# Mutations in an antibody Fv against RsbW

The target was the serine-protein kinase RsbW from Cyanophyceae.

Target sequence: MSQTIFLQVTTSLSDLVPVLNWFEQLPHTSVPNADWLRCKTALAEVFTNSVRHAHRDMPSETPISLEANLTDSSIEIKVFDFGAGFDLSEKLSKLDEVDVMALGGRGLDLISQMVDVFTYDKTSDGRNCMKIVRYYVPIS

Starting Fv, with heavy (HC) and light (LC) chains each numbered sequentially: VH: QVQLVQSGAEVKKPGASVKVSCKASGYTFTSFAMHWVRQAPGQGLEWMGYINPTIGYTKYNEKFRGKATMTSDTSASTAYMELSSLRSDDTAVYYCARGTGFNWALGYWGQGTTVTVSS VL: DIVMTQSPSTLSASVGDRVTITCKASQDIYMMLAWYQQKPGKAPKLLISDASSLQSGVPSRFSGSGSGTEFTLTISSLQPDDFATYFCQQYFMIYLTFGQGTKLEIK

Here is the predicted structure of the unmutated complex.
Amino acid sequence: MSQTIFLQVTTSLSDLVPVLNWFEQLPHTSVPNADWLRCKTALAEVFTNSVRHAHRDMPSETPISLEANLTDSSIEIKVFDFGAGFDLSEKLSKLDEVDVMALGGRGLDLISQMVDVFTYDKTSDGRNCMKIVRYYVPIS
Amino acid sequence: QVQLVQSGAEVKKPGASVKVSCKASGYTFTSFAMHWVRQAPGQGLEWMGYINPTIGYTKYNEKFRGKATMTSDTSASTAYMELSSLRSDDTAVYYCARGTGFNWALGYWGQGTTVTVSS
Amino acid sequence: DIVMTQSPSTLSASVGDRVTITCKASQDIYMMLAWYQQKPGKAPKLLISDASSLQSGVPSRFSGSGSGTEFTLTISSLQPDDFATYFCQQYFMIYLTFGQGTKLEIK
């Protein structure tokens, strides 16, 4: 059993509230609270990275697209941006560098500690997709 | 499958208002944004804006800000678009349309609602 | 606003012809372009998304190409059902815009 929801918002930190409200609408009664809160926190950090870093030099009207999928055992979140992109594995491997932490590395480190899968790849349409997945054991 | 069924044609006088409905079926209404597109007689397509029904998040084409108001009733799986202070150049067919999810290529369209404004 | 300009405005052709319709964007929209077909009195029908991705149920004689600012819709062998008006649409920016349309008429 799976449910997917979609949202498109602007490049603005004021849209974080709508993003989190939207994510909360997934029917998550079977998701343990700790797993849910980690995913919300990770989503907030991913969205903030898209606004502050990926779209740093872009107009506020540049869209950020979001997709969230809830299954019986997983929560998957995808956030799509138009930035130049970066090598996530490389950036995570260099988190002890001051320049990397200033470029959003602290938020990325937090995300990596909260989720089971964390990737950042180009899509066929030229966007970048930051994907996070957390697996959970449902409560009945 | 996915169906968008709009309310019937309307004939209005200048200065009146009209509220067009778009009833959705065949999908989870709150998962997708609903767009509104107008087409004046013999003219092209013009995007008016969208609403995300889950949270009421809206964006309008600036041309229609203050003219159009988009709302939804999630319990009825219905989106609404209200036009105020109607003028004769508001005469058009108004469509609701839904994106394909991942992007906003508009894959599903209502049948259109003709609004005629005449004195 | 991103302006989408189609050419030609009207195209006359015969059944079996290969036809090409072009769409030019006023700025780079990457691959974020859709093509629609509209018949009189009917809602538009999505044919192609992402510049070249054919929608389910759309005949393979339709194809799209291009990226950046210039895009084409091609019908390889025109059928009677293909006489209609065609629109391109960008969805790169949150404010969607359509081309002015190309009317494809029987010769």

All structures and effects on binding below were computed, so they are informed estimates rather than measurements.

## 1. LC M93S

After LC M93S, the predicted interface was far more stable than that of the starting Fv. In CDR-L3, the methionine had rested against target loop residue E61, whereas serine only grazed E61 and P63. Meanwhile, neighboring LC I94 gained packing against target E61, so the smaller side chain may have let the two loops settle together. This became the working design, the basis for further mutations.

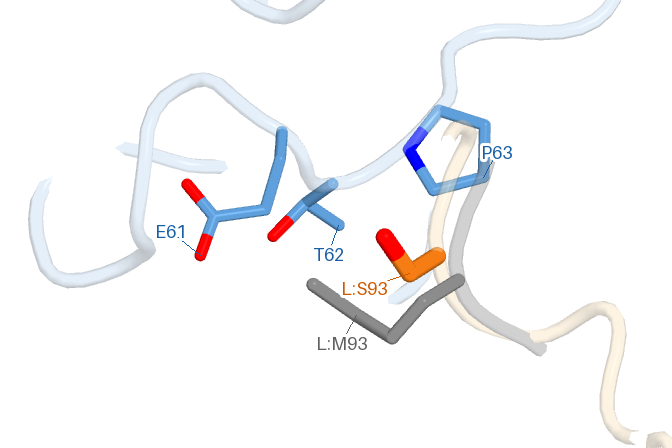
LC M93S beside target E61, T62 and P63, with the old side chain in gray, the new one in orange and target residues in blue. The close-ups each come from a single predicted structure, whose polar contacts are dashed; a bond that most other predictions lack is treated as absent in the text.

## 2. HC F102P

Against the working design, HC F102P was roughly equivalent in predicted binding. This CDR-H3 phenylalanine had lain against target F80 and D125, while proline made only glancing contact with target F6, E67 and R127. The aromatic ring apparently contributed little that could not be replaced. The mutation was not kept.

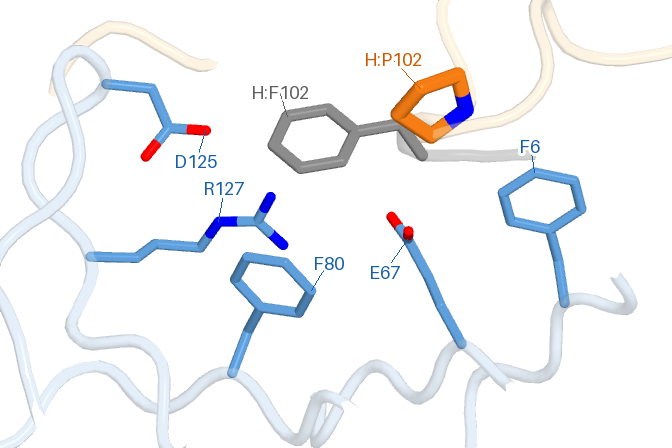
HC F102P with target F6, E67, F80, D125 and R127.

## 3. LC I94T

When LC I94T was modeled, the complex was greatly destabilized. The CDR-L3 isoleucine had bridged target strand residues V9 and T10 and loop residue E61, also forming a backbone-to-backbone hydrogen bond with E61. The mutant could not be placed reliably, so its contacts were unknown. Threonine is also branched, but it is shorter and more polar, and probably filled this space poorly. Isoleucine stayed.

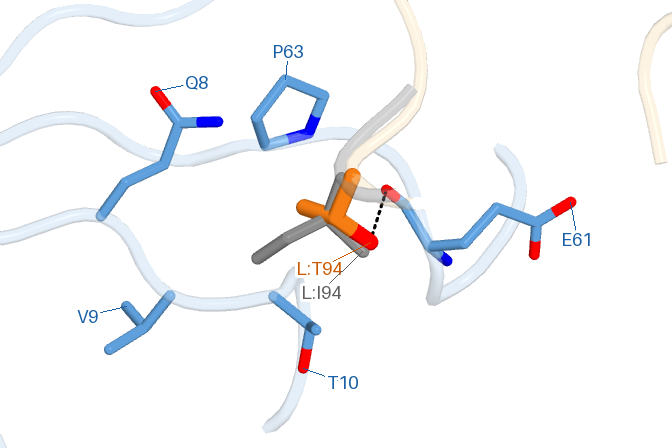
LC I94T with target Q8, V9, T10, E61 and P63.

## 4. LC F92L

LC F92L made predicted binding weaker. Phenylalanine in CDR-L3 had covered target loop residues T62 and F82, but leucine reached only F82. The backbone hydrogen bond between HC S31 and target F6 also disappeared, suggesting that the smaller side chain altered how the whole Fv sat. The mutation was dropped.

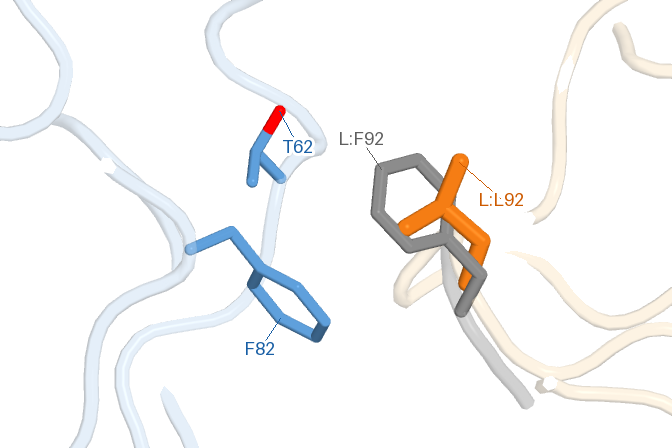
LC F92L beside target T62 and F82.

## 5. LC F92W

The binder with LC F92W was predicted to underperform the working design by a wide margin. Tryptophan met target T62 and F82 just as phenylalanine had, and a potentially repulsive approach between LC D50 and target D125 went away, so the contacts did not explain the result. Together with the leucine design, it suggested a site suited to the size and shape of phenylalanine, which was retained.

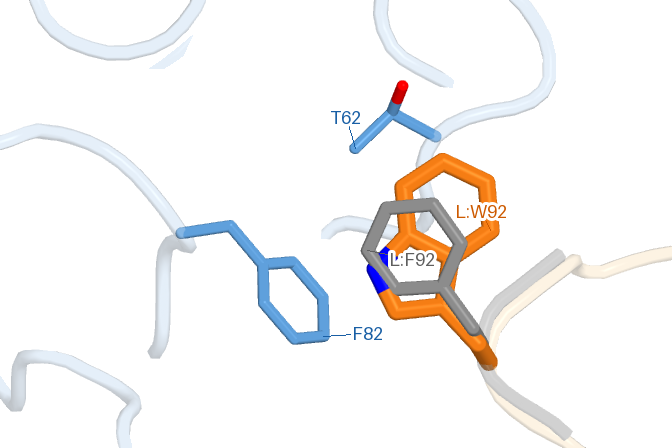
LC F92W beside target T62 and F82.

## 6. LC Y95R

The modeled interface after LC Y95R was less stable. Both tyrosine and arginine at this CDR-L3 position lay against target E61, but arginine formed no salt bridge despite its opposite charge. LC I94 also lost its packing on that glutamate. The tyrosine ring may have helped hold the loop in position, and it was kept.

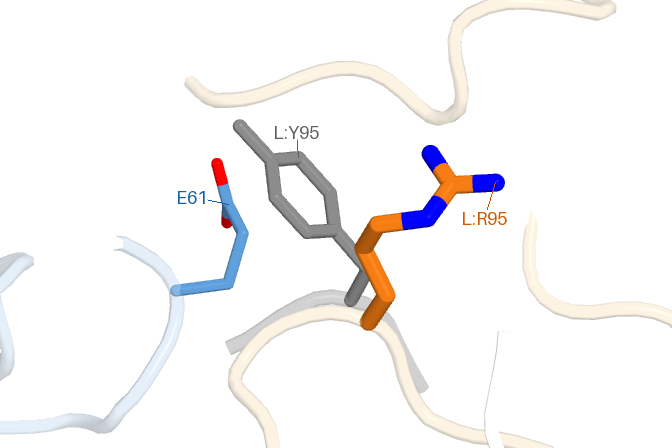
LC Y95R next to target E61.

## 7. HC I55Y

Compared with the working design, HC I55Y gave far weaker predicted binding. The CDR-H2 isoleucine had nestled against P18, N21 and W22 on a target helix. No dependable binding arrangement emerged with tyrosine, whose long, rigid side chain may have been too bulky for this patch. The working design was unchanged.

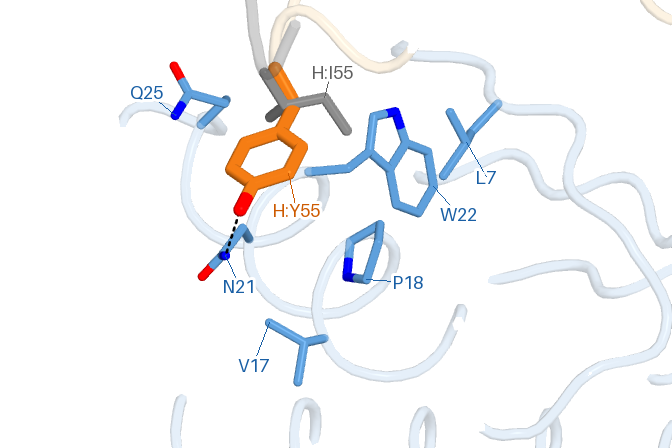
HC I55Y among target residues including P18, N21 and W22.

## 8. HC Y57D

Modeling HC Y57D left the complex strongly destabilized. Tyrosine in CDR-H2 had contacted target V9, D15 and P18 and formed a hydrogen bond with D15. The mutant's position on the target was uncertain. Aspartate presumably gave up the ring's packing surface while bringing a negative charge near the acidic target D15. It was not carried forward.

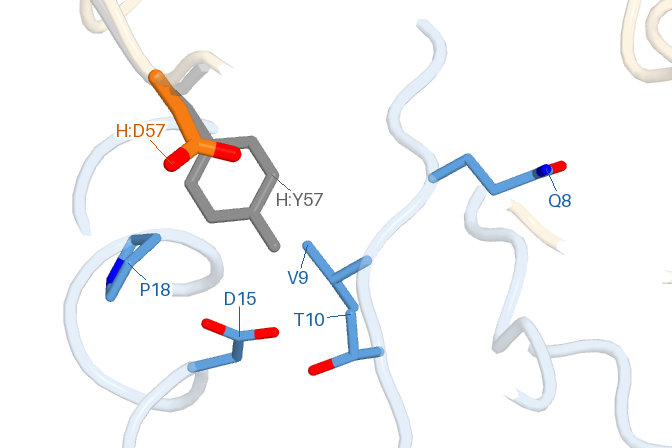
HC Y57D with target Q8, V9, T10, D15 and P18.

## 9. HC I55S

HC I55S made computed binding much weaker. Where isoleucine had fitted against target P18, N21 and W22, serine yielded no trustworthy model of the complex. A small polar group probably could not cover the proline and tryptophan rings. Since tyrosine had also fared badly, the patch appeared to favor a medium-sized hydrophobic residue, and isoleucine remained.

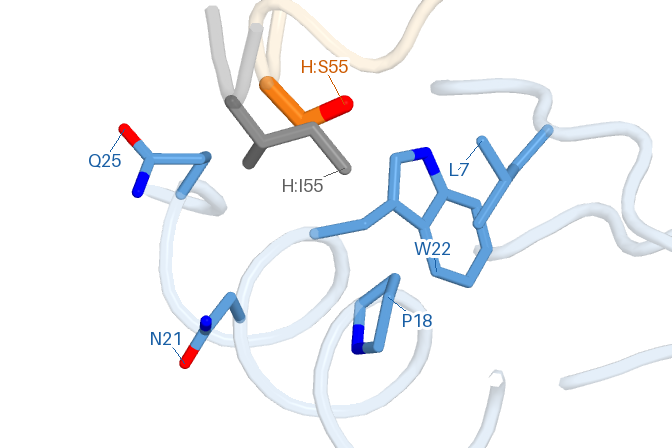
HC I55S with target L7, P18, N21, W22 and Q25.

## 10. HC S31F

The binder carrying HC S31F fell far short of the working design in predicted binding. This CDR-H1 serine had run alongside a target strand, hydrogen bonding to the backbone of T4, touching I5 and pairing its own backbone with that of F6. The mutant had no clearly defined placement. Phenylalanine lacks the hydroxyl, and its bulk may have held the backbones apart. Serine was kept.

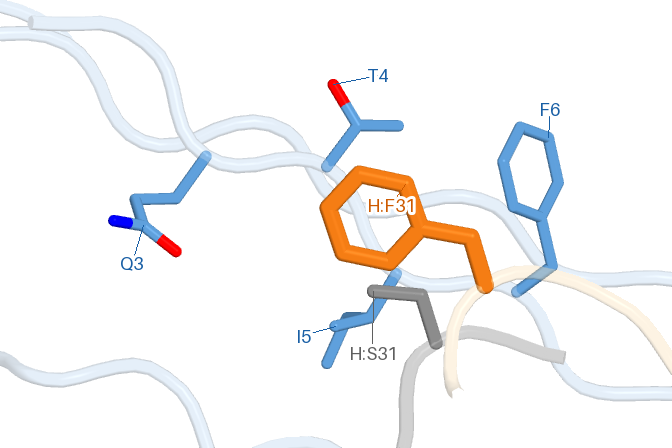
HC S31F alongside target Q3, T4, I5 and F6.

## 11. HC N52T

With HC N52T, the interface was predicted to be more stable. In the working design this CDR-H2 asparagine had leaned on target L7, and threonine did the same. Elsewhere, HC W104 gained a hydrogen bond to target Q8. Threonine's methyl group may have suited the leucine better than an amide did, although the local contacts showed no difference. HC N52T joined LC M93S in the working design.

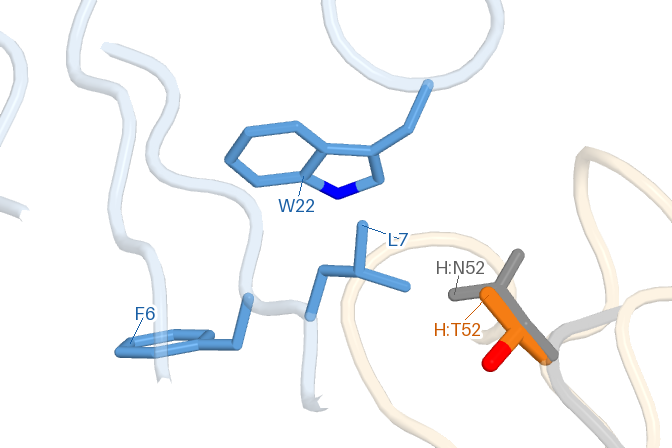
HC N52T near target F6, L7 and W22.

## 12. HC F102P

Set against the updated working design, HC F102P was again about equal in predicted binding. Proline preserved the backbone hydrogen bond that phenylalanine now made to target R127, and added contact with target F6. However, the hydrogen bonds from HC S31 to the target T4 backbone and from HC W104 to target Q8 were lost. The gains and losses may have offset each other, and phenylalanine stayed.

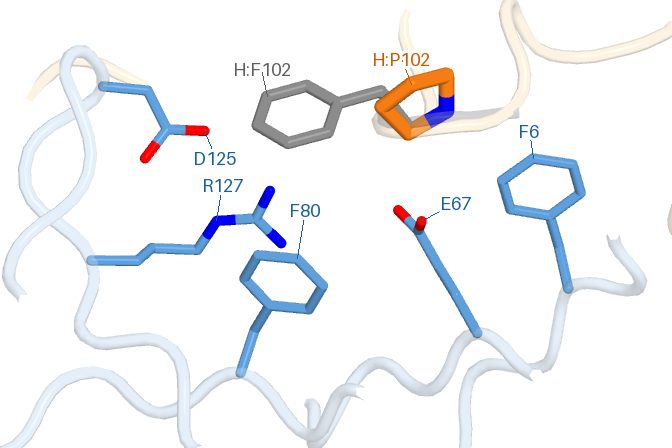
HC F102P amid target F6, E67, F80, D125 and R127.

## 13. HC I55R

When HC I55R was modeled, the complex lost much of its stability. Isoleucine had sat against target P18, N21 and W22, whereas the arginine design could not be positioned with any certainty. A long, charged side chain was probably a poor match for this largely nonpolar patch, consistent with the preference inferred from tyrosine and serine. The mutation was discarded.

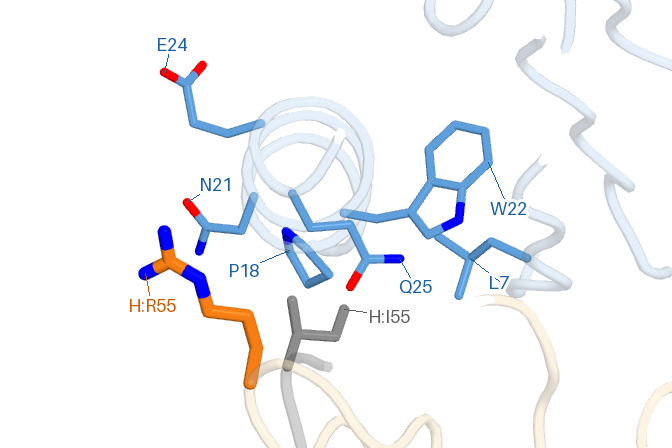
HC I55R with target residues including P18, N21, W22 and E24.

## 14. HC S31R

HC S31R weakened predicted binding. Arginine lay along target Q3, T4 and I5 and kept the backbone pairing with F6, but lost serine's hydrogen bond to the T4 backbone. HC F102 exchanged its hydrogen bond to target R127 for packing, and HC W104 lost its bond to target Q8. Flexibility may have made arginine less disruptive than phenylalanine, but neither replaced the small hydroxyl side chain. Serine was retained.

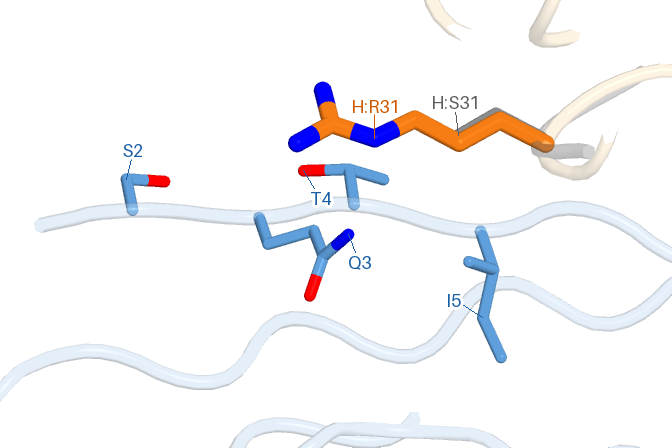
HC S31R alongside target S2, Q3, T4 and I5.

## 15. HC F32W

The binder with HC F32W was expected to bind less well than the working design. Either aromatic residue at this CDR-H1 position rested on target F6, so the contacts offered no explanation. The larger ring may have been harder to accommodate beside the strand. It was not adopted.

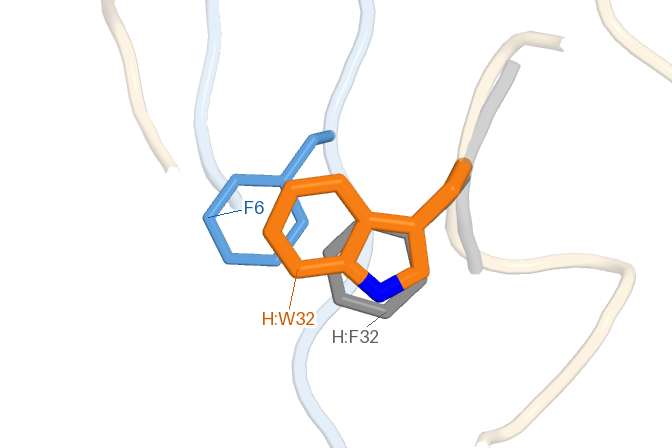
HC F32W next to target F6.

## 16. HC T54H

After HC T54H, the computed interface was about as stable as before. Threonine and histidine at this CDR-H2 position each touched Q25 on the target helix. That flexible, polar partner could plausibly adapt to either side chain. The working design kept threonine.

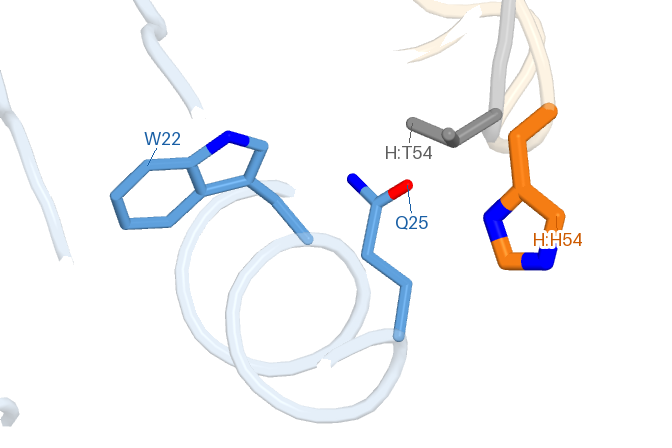
HC T54H near target W22 and Q25.

## 17. HC W104M

Relative to the working design, HC W104M gave stronger predicted binding. The CDR-H3 tryptophan had both packed against target Q8 and hydrogen bonded to it. Methionine gave up the bond, kept the packing and also reached target P63. The backbone of HC G101 now bonded to target Q8, while HC K59 and HC F102 gained packing on target T10 and R127, respectively. The slimmer, flexible side chain may have allowed a closer fit, and it was carried forward.

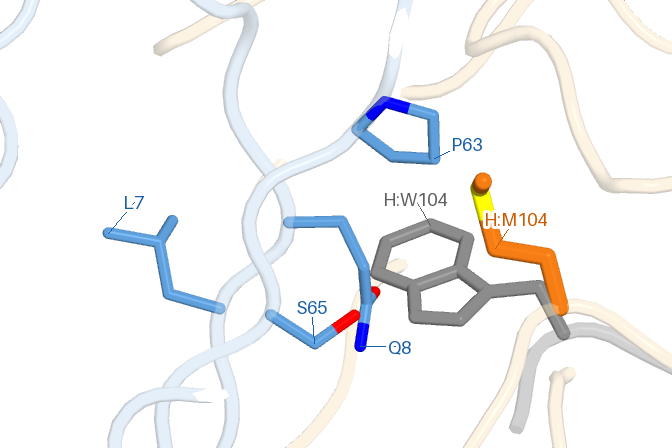
HC W104M with target L7, Q8, P63 and S65.

## The final design and what RsbW wants from a binder

The best design combined LC M93S, HC N52T and HC W104M. It was predicted to bind far better than the starting Fv, and its interface was modeled with confidence.

Final sequence: VH: QVQLVQSGAEVKKPGASVKVSCKASGYTFTSFAMHWVRQAPGQGLEWMGYITPTIGYTKYNEKFRGKATMTSDTSASTAYMELSSLRSDDTAVYYCARGTGFNMALGYWGQGTTVTVSS VL: DIVMTQSPSTLSASVGDRVTITCKASQDIYMMLAWYQQKPGKAPKLLISDASSLQSGVPSRFSGSGSGTEFTLTISSLQPDDFATYFCQQYFSIYLTFGQGTKLEIK

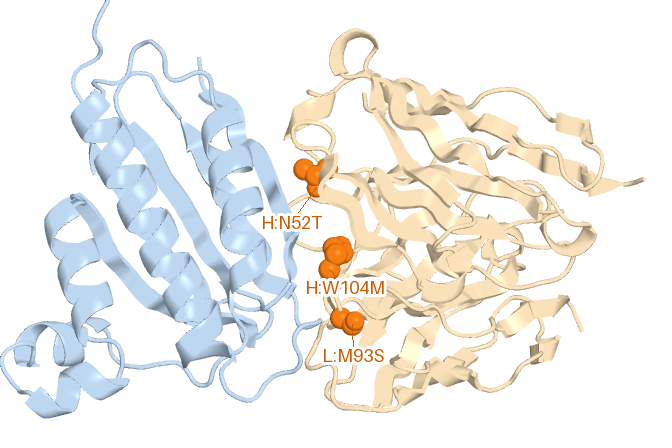
The whole final complex, with the target in pale blue, the binder in pale orange and the side chains changed by LC M93S, HC N52T and HC W104M as orange spheres.

Along the target strand from T4 to T10, the predictions favored backbone hydrogen bonds and closely fitting side chains: a small hydroxyl at HC 31, phenylalanine at HC 32, threonine at HC 52 and flexible methionine at HC 104. On the helical surface, they favored hydrophobic isoleucine at HC 55 and a tyrosine at HC 57 that could both pack and bond to target D15. Around target E61, T62 and F82, they favored phenylalanine at LC 92, isoleucine at LC 94 and tyrosine at LC 95, with a small residue at LC 93. HC 54 and HC 102 tolerated the replacements tried.

The predictions argued against bulk at HC 31, tryptophan at HC 32 or LC 92, smaller side chains at HC 55, LC 92 or LC 94, and the tyrosine tried at HC 55. They also disfavored aspartate at HC 57 and arginine at HC 31, HC 55 or LC 95. Overall, they rewarded a matching shape more than a larger side chain or an added charge.